Side-chain changes in a nanobody modelled against bacterial translation initiation factor IF-3

The surface that the nanobody covered on bacterial translation initiation factor IF-3 comprised a helical stretch, where charged and hydrophobic side chains alternated, and a neighbouring loop and strand. None of the binders was made or assayed, and all structures and outcomes were computed.

Target sequence: MKNPPVCRLMDFGQYKYELTKKAKEAKKKQKVIKLKEVKVRPKTDEGDLQTKCNNIRKFLDEGDKVKVSVSFRGRERAHMEVGFKVVDRMKVILGEDAEIEKDASQEGNAITMILCRTKKK

Starting nanobody sequence: QVQLQESGGGLVQPGGSLRLSCAASGSISSNYYMGWYRQAPGKQREPVAISGPGGSTTYAEPVKGRFTISRDNAQNKVYLQMNSLKPEDTAVYYCWLYDSASGRISWGQGTQVTVSS

The predicted pose of the binder on its target:
Amino acid sequence: MKNPPVCRLMDFGQYKYELTKKAKEAKKKQKVIKLKEVKVRPKTDEGDLQTKCNNIRKFLDEGDKVKVSVSFRGRERAHMEVGFKVVDRMKVILGEDAEIEKDASQEGNAITMILCRTKKK
Amino acid sequence: QVQLQESGGGLVQPGGSLRLSCAASGSISSNYYMGWYRQAPGKQREPVAISGPGGSTTYAEPVKGRFTISRDNAQNKVYLQMNSLKPEDTAVYYCWLYDSASGRISWGQGTQVTVSS
């Protein structure tokens, strides 16, 4: 049962104290969200891909966003579109542990996406 | 086993417009990326515009604001409306599709776009 409305002068000191406490707790819960970058080679094997995804999970669990970059060099750049397969495989591995904020796109010599923490616990 | 056929290329003056079409045939899931790449003579193939499974779109920086990608799912077609064309847009334009369900990447044969006075 919620307390009755608190709008009496006698309670004003406690009311201000509670407001200040809640504001301080909310401010303390504010976190600077960082954008971590996880770089992946186009021909990364499954074991390395699992390791990269575990690192991504750790960053997401800490409340950060993750930019995944599949980088291409030299002659690899002729087939950069295969990076969408790598990103898609990572999406499968991560499953419900990640939400896609910005879907895969080609940026310069990389296929990139941005992931954030899912709200589902 | 998706086959892609481009159309709509041609010769156009600077500042002009063209609309490319890509017709897809075969089995296509509901979960795919589709879009356009281009290759100018002596250059590597580069992306132009890509539409993702959720309807998201991305554009290469040189074409932002000038090109628009769209889809007609009833006819299994994707379009690229190209406005304010520049000589630098001259290239063979390839339709491209990646079907996440099958893991298959498909390419069209390409259509030539030439922007010249």

Residues were numbered sequentially along each chain, without an antibody numbering scheme. In the starting model, binder I50, W96 and Y98 surrounded target F84, while binder Y37, I105 and W107 lay against target E81. Binder Y98 and S100 both formed hydrogen bonds to target D88. Each variant was built on, and compared with, the best design up to that point, called the working design.

The variant Y33->S was predicted to destabilize binding. In CDR1, the tyrosine had formed a hydrogen bond to target K91. Serine kept a hydroxyl but gave up the ring and most of the reach, and the variant could not be placed confidently on the target. This suggested that a hydroxyl alone was insufficient here, and Y33 was kept.

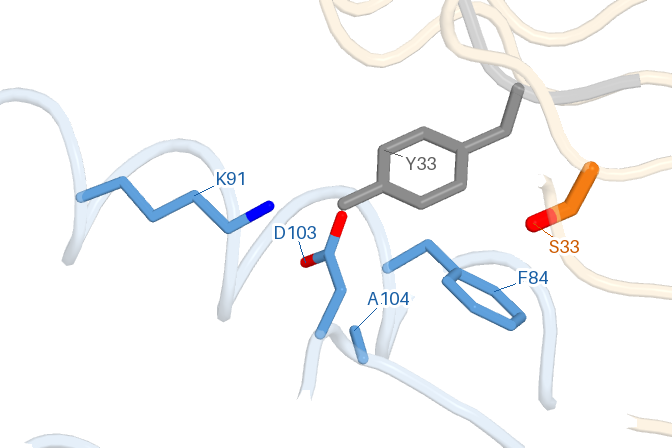
Binder mutation Y33->S, with the old side chain in gray, the new one in orange, and target F84, K91, D103 and A104 in blue. The close-ups each come from a single predicted structure, whose polar contacts are dashed; the text follows the consensus of the predictions, so the two can differ.

The computed consequence of Y33->H/I50->F/Y98->K was weakened binding. The mutations altered the partner of target K91 and two side chains that had touched target F84, one of which, Y98, had also contacted target K85 and D88. No reliable binding geometry emerged, so the loss could not be assigned to any one mutation. All three were dropped.

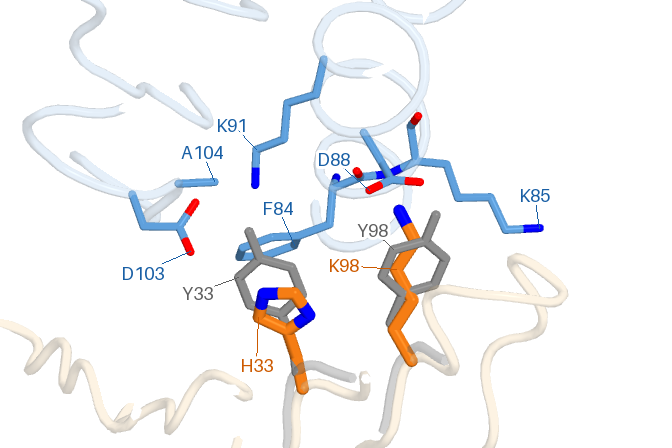
Y98->K and Y33->H laid onto the earlier design's pose, with target F84, K85, D88, K91, D103 and A104.

According to the prediction, Y98->S would make binding weaker. This CDR3 tyrosine had rested against target F84, K85 and D88 while hydrogen bonding to D88. Serine was probably too small to cover that surface or reach the aspartate, although its own contacts were too uncertain to describe. The tyrosine stayed.

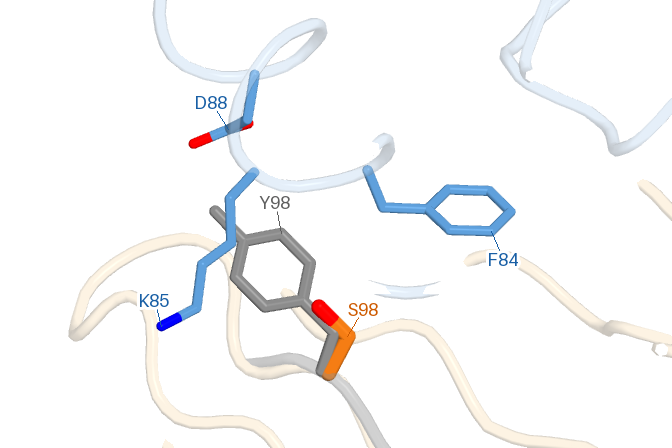
Y98->S superimposed on the earlier design's pose, with target F84, K85 and D88.

For G103->N/I105->L, predicted affinity was lower than that of the working design. In CDR3, G103 had bonded to target K85 through its backbone, and I105 had packed against target E81, V82 and K85. Asparagine added a polar side chain and leucine moved a hydrophobic branch point. Either might have disturbed the fit, but the uncertain model could not distinguish them, and neither was retained.

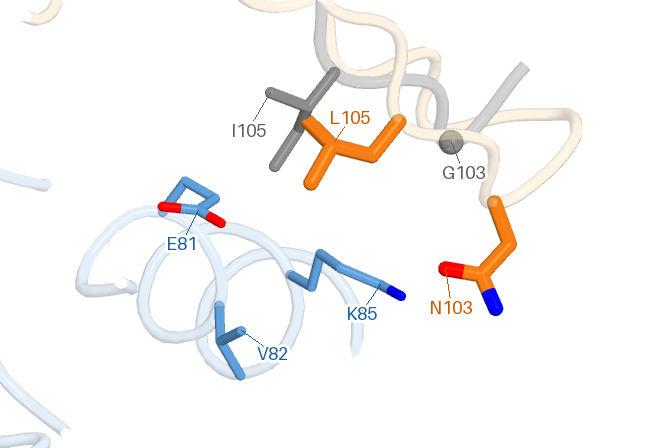
I105->L and G103->N beside target E81, V82 and K85.

Owing to Y98->K/S100->N, the complex was expected to weaken. Both original residues had hydrogen bonded to target D88. Lysine could in principle pair with that aspartate, but it offered no ring to target F84 and would bring a like charge near target K85. This remained an inference, since no dependable complex was obtained, and the pair was discarded.

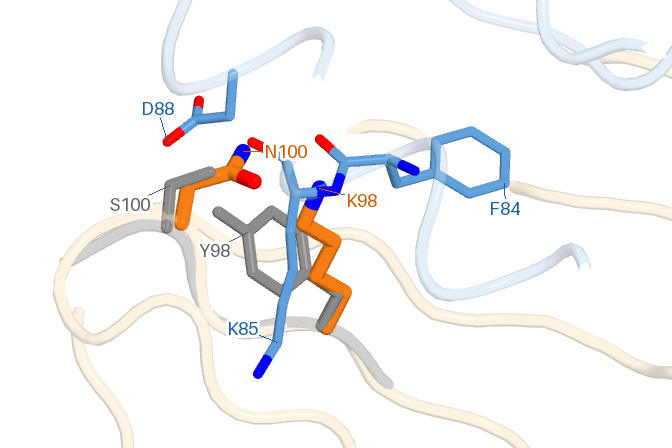
Y98->K and S100->N laid onto the earlier design's pose, with target F84, K85 and D88.

The computed verdict on Y98->S/S100->L was that it destabilized binding. The same two partners of target D88 were replaced, this time by a short polar residue and a side chain unable to hydrogen bond. The variant's placement was unresolved, and it was set aside. Because Y98->S had already fared worse alone, the result said little about leucine.

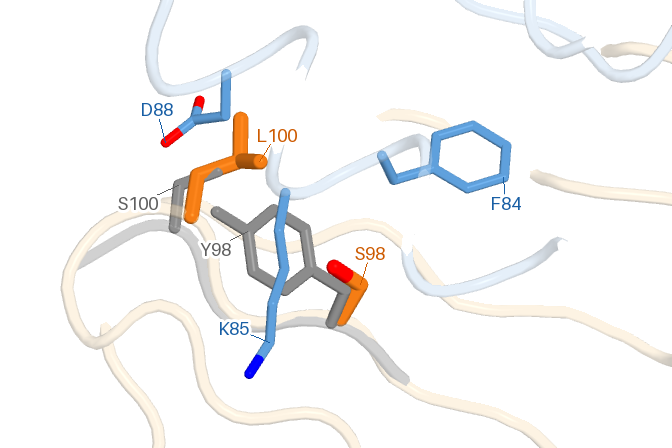
Y98->S and S100->L overlaid on the earlier design's pose, with target F84, K85 and D88.

P53->Y/S56->H/G103->W resulted in weaker predicted binding. In CDR2, P53 had made no consistent target contact and S56 had only grazed target D103, whereas the backbone of binder G103 had bonded to target K85. Three larger side chains arrived together, and without a trustworthy structure their effects could not be separated. The working design was unchanged.

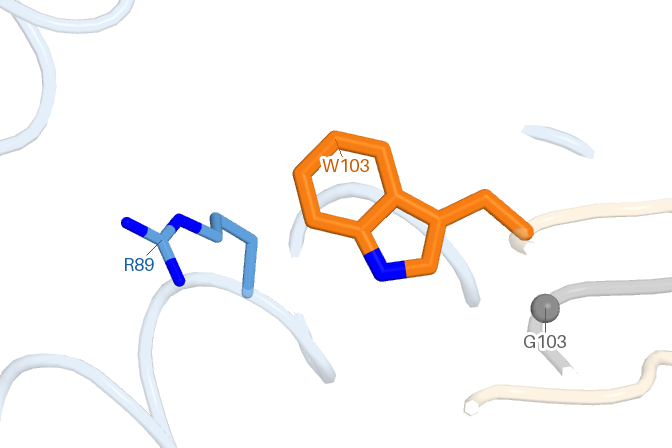
G103->W shown with target R89.

As modelled, I105->N would weaken binding. The isoleucine had lain against target E81, V82 and K85. Glutamate and lysine carry nonpolar carbons beneath their charged tips, so with the valine they plausibly formed a patch better suited to a hydrocarbon than to an amide. The variant found no well-defined position, and I105 was retained.

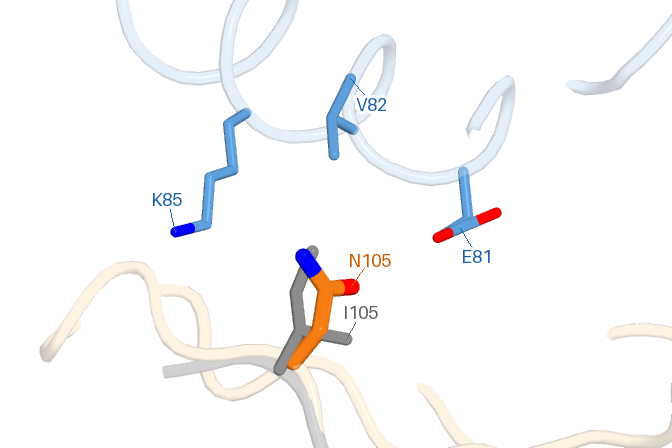
I105->N laid onto the earlier design's pose, with target E81, V82 and K85.

The variant Y33->L/Y98->V/G103->V had lower computed affinity than the working design. Replacing both tyrosines with aliphatic residues removed the hydroxyls available to target K91 and D88, along with the ring at position 98 that had met target F84. Valine also replaced the glycine bonded to target K85. The new contacts were indeterminate, no single cause could be identified, and the variant was dropped.

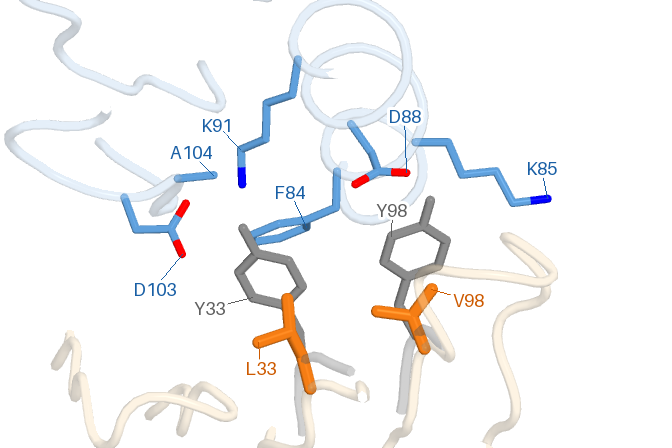
Y98->V and Y33->L superimposed on the earlier design's pose, with target F84, K85, D88, K91, D103 and A104.

With S56->G/W96->Q, the modelled complex weakened. Binder S56 had made only a glancing contact with target D103, while W96 in CDR3 had packed against target F84. Loss of the broad indole ring seemed the likelier cause, though the mutations were not separated and the bound arrangement was uncertain. Neither was kept.

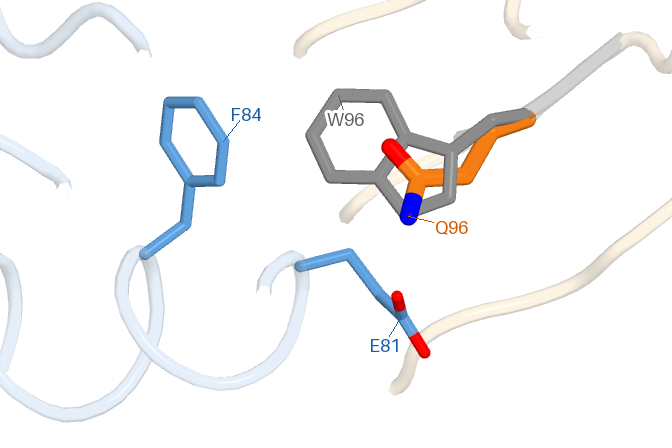
W96->Q overlaid on the earlier design's pose, with target E81 and F84.

The change Y33->W/I50->D/I105->V was computed to be destabilizing for binding. It enlarged the residue that had bonded to target K91, put a charge where I50 had met target F84, and shortened the side chain facing target E81, V82 and K85. A carboxylate against a phenyl ring would probably be costly, but no reliable structure was available to confirm this. The set was not carried forward.

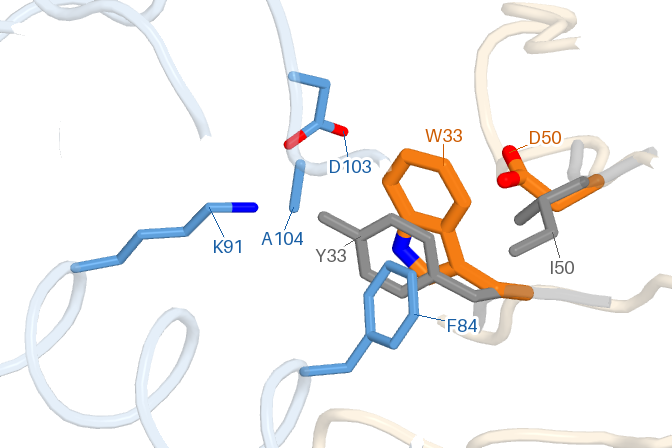
Y33->W and I50->D laid onto the earlier design's pose, with target F84, K91, D103 and A104.

The predicted consequence of P53->I was weakened binding. The proline had no persistent target contact and the variant could not be positioned with confidence, so contacts did not explain the result. Proline restricts the backbone and may have helped to shape CDR2. It was left in place.

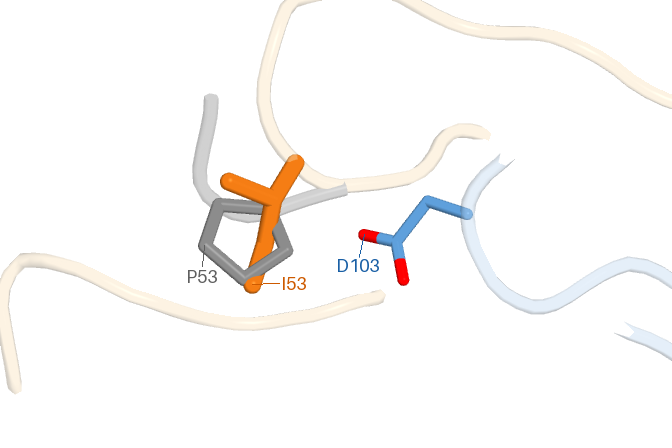
P53->I shown with target D103.

By the calculation, Y33->K/T58->Y/W96->F would make binding weaker. The original residues had contacted target K91, S105 and F84, respectively. Repulsion between lysines, crowding at the target strand and a smaller ring against target F84 were all possible explanations. The poorly defined complex did not decide among them, and the variant was discarded.

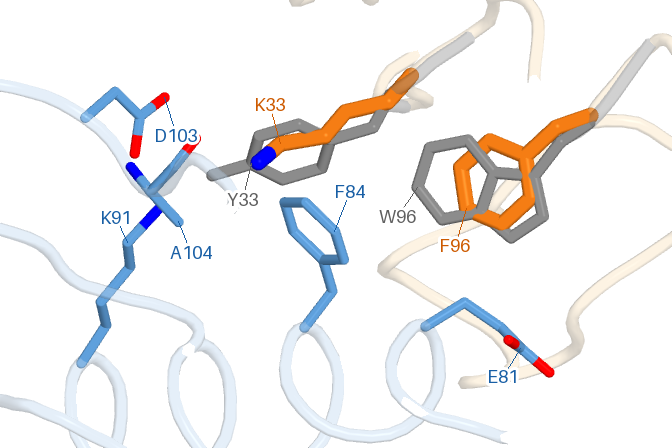
Y33->K and W96->F superimposed on the earlier design's pose, with target E81, F84, K91, D103 and A104.

For T58->I, expected affinity fell below that of the working design. This CDR2 threonine had packed against S105 in the target strand. Isoleucine preserved the branching but exchanged a hydroxyl for a larger nonpolar group, perhaps a poorer match for a polar edge. Its contacts could not be established, and the starting sequence remained the working design.

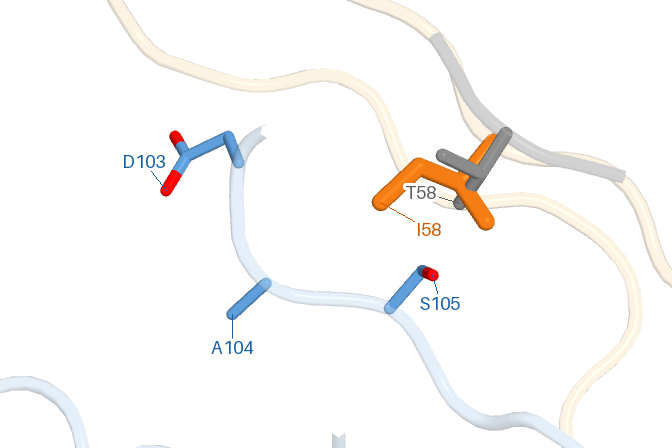
T58->I laid onto the earlier design's pose, with target D103, A104 and S105.

Owing to Y33->W/G103->L, the complex was predicted to strengthen. Binder W33 gave up the hydrogen bond to target K91 and instead packed against target F84 and D103. Binder L103 kept the backbone hydrogen bond to target K85 and added contact with target D88. Elsewhere, framework Y37 gained packing on target A78 and hydrogen bonds to the backbone of target M80 and E81, while binder T58 lost contact with target S105.

The larger side chains probably covered more of the target, although neither could be credited alone. The result also indicated that the bond to target K91 was dispensable and that binder position 103 did not require glycine. Both mutations entered the working design.

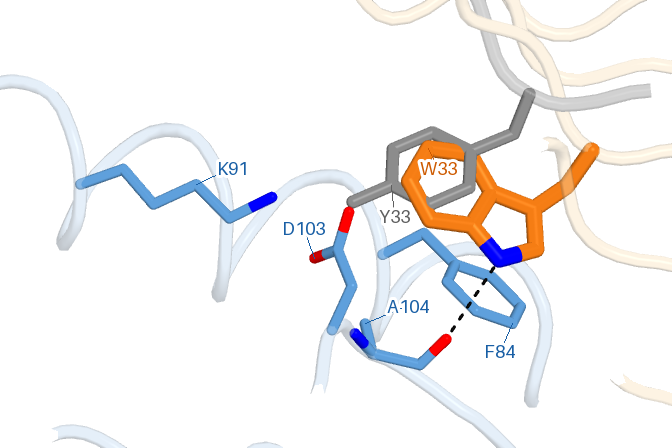
Y33->W beside target F84, K91, D103 and A104.

The variant W33->Y/G52->S was predicted to destabilize binding strongly. It removed the indole that had lain against target F84 and D103, and added a side chain at a CDR2 glycine with no regular target contact. No credible bound arrangement resulted. Since tyrosine had been accommodated in the starting design, distortion of CDR2 by serine was a plausible but unproven contributor. The working design kept W33 and G52.

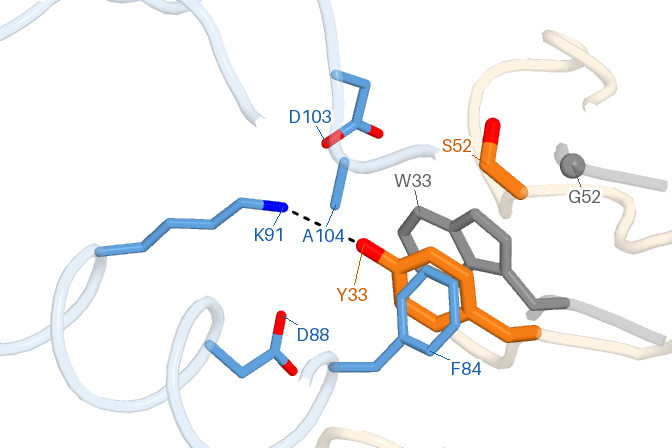
W33->Y and G52->S with target F84, D88, K91, D103 and A104.

The computed consequence of W33->Y/S100->R/A101->V was greatly strengthened binding. Where S100 in CDR3 had hydrogen bonded to target D88, R100 formed salt bridges with both target D88 and D103. The restored Y33 maintained packing on target F84 and, in place of the tryptophan's contact with target D103, hydrogen bonded to the backbone of target A104. Binder position 101 made no stable target contact before or after.

A long, positively charged side chain spanning two aspartates offered the most direct explanation, although arginine was never tried alone. The outcome also made G52->S the likelier source of the preceding loss. All three mutations were carried forward alongside L103.

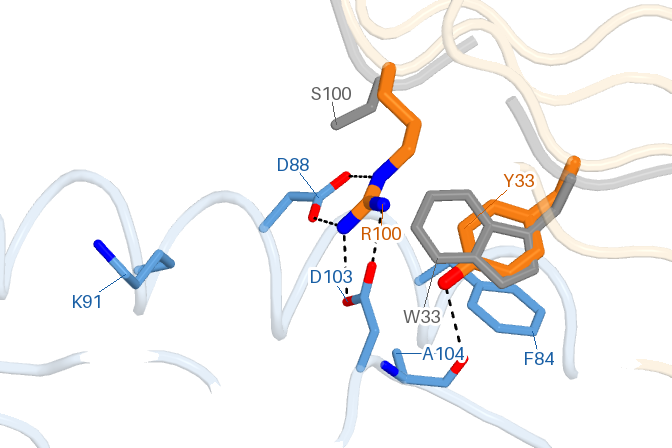
W33->Y and S100->R with target F84, D88, K91, D103 and A104.

According to the prediction, L103->W would make binding stronger. The backbone hydrogen bond to target K85 persisted, and the tryptophan now packed against R89 and V92 farther along the target helix. Its broad ring plausibly suited both the long arginine side chain and the nonpolar valine, outweighing a lost contact between framework Q44 and target A78. The mutation was kept. Tryptophan had appeared here earlier with P53->Y/S56->H, so that loss probably reflected the accompanying mutations or the different background.

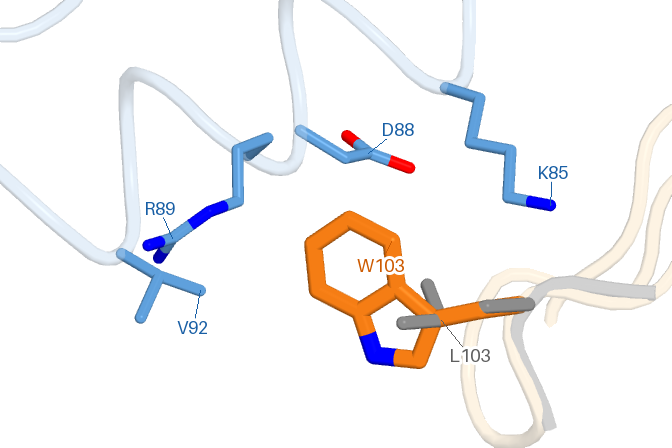
L103->W beside target K85, D88, R89 and V92.

This variant was the best design overall. It differed from the start by S100->R/A101->V/G103->W, was predicted to bind far better, and had a confidently modelled interface.

Final nanobody sequence: QVQLQESGGGLVQPGGSLRLSCAASGSISSNYYMGWYRQAPGKQREPVAISGPGGSTTYAEPVKGRFTISRDNAQNKVYLQMNSLKPEDTAVYYCWLYDRVSWRISWGQGTQVTVSS

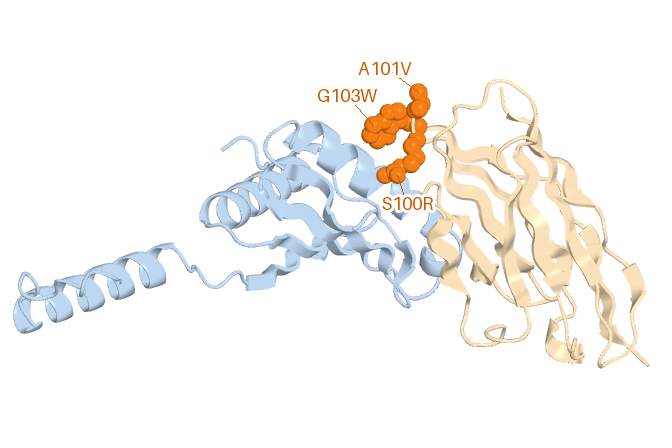
The whole final complex, with the target in pale blue, the binder in pale orange, and the side chains that differ from the start as orange spheres.

Taken together, the predictions favored an aromatic and hydrophobic cluster around target F84, supplied by binder Y33, I50, W96 and Y98. Position 33 accepted tyrosine or tryptophan depending on its background, whereas every variant lacking Y98 fared worse. The best design combined this cluster with a long cation at position 100 for target D88 and D103, and a large aromatic residue at position 103 that reached target R89 and V92 while preserving the backbone bond to target K85. Binder I105 provided nonpolar packing on target E81 and V82. The unmutated framework also contributed, with Y37 and W107 against target E81, and Y37, Q44 and R45 hydrogen bonding to the nearby target backbone.

The predictions disfavored serine at binder position 33 or 98, asparagine at 105, and isoleucine at 53 or 58. Less certainly, because the mutations came in combinations, they argued against replacing I50, G52 or W96. Overall, they favored keeping CDR2 and the packing around target F84 intact while extending CDR3 side chains toward the target's aspartate pair and along its helix.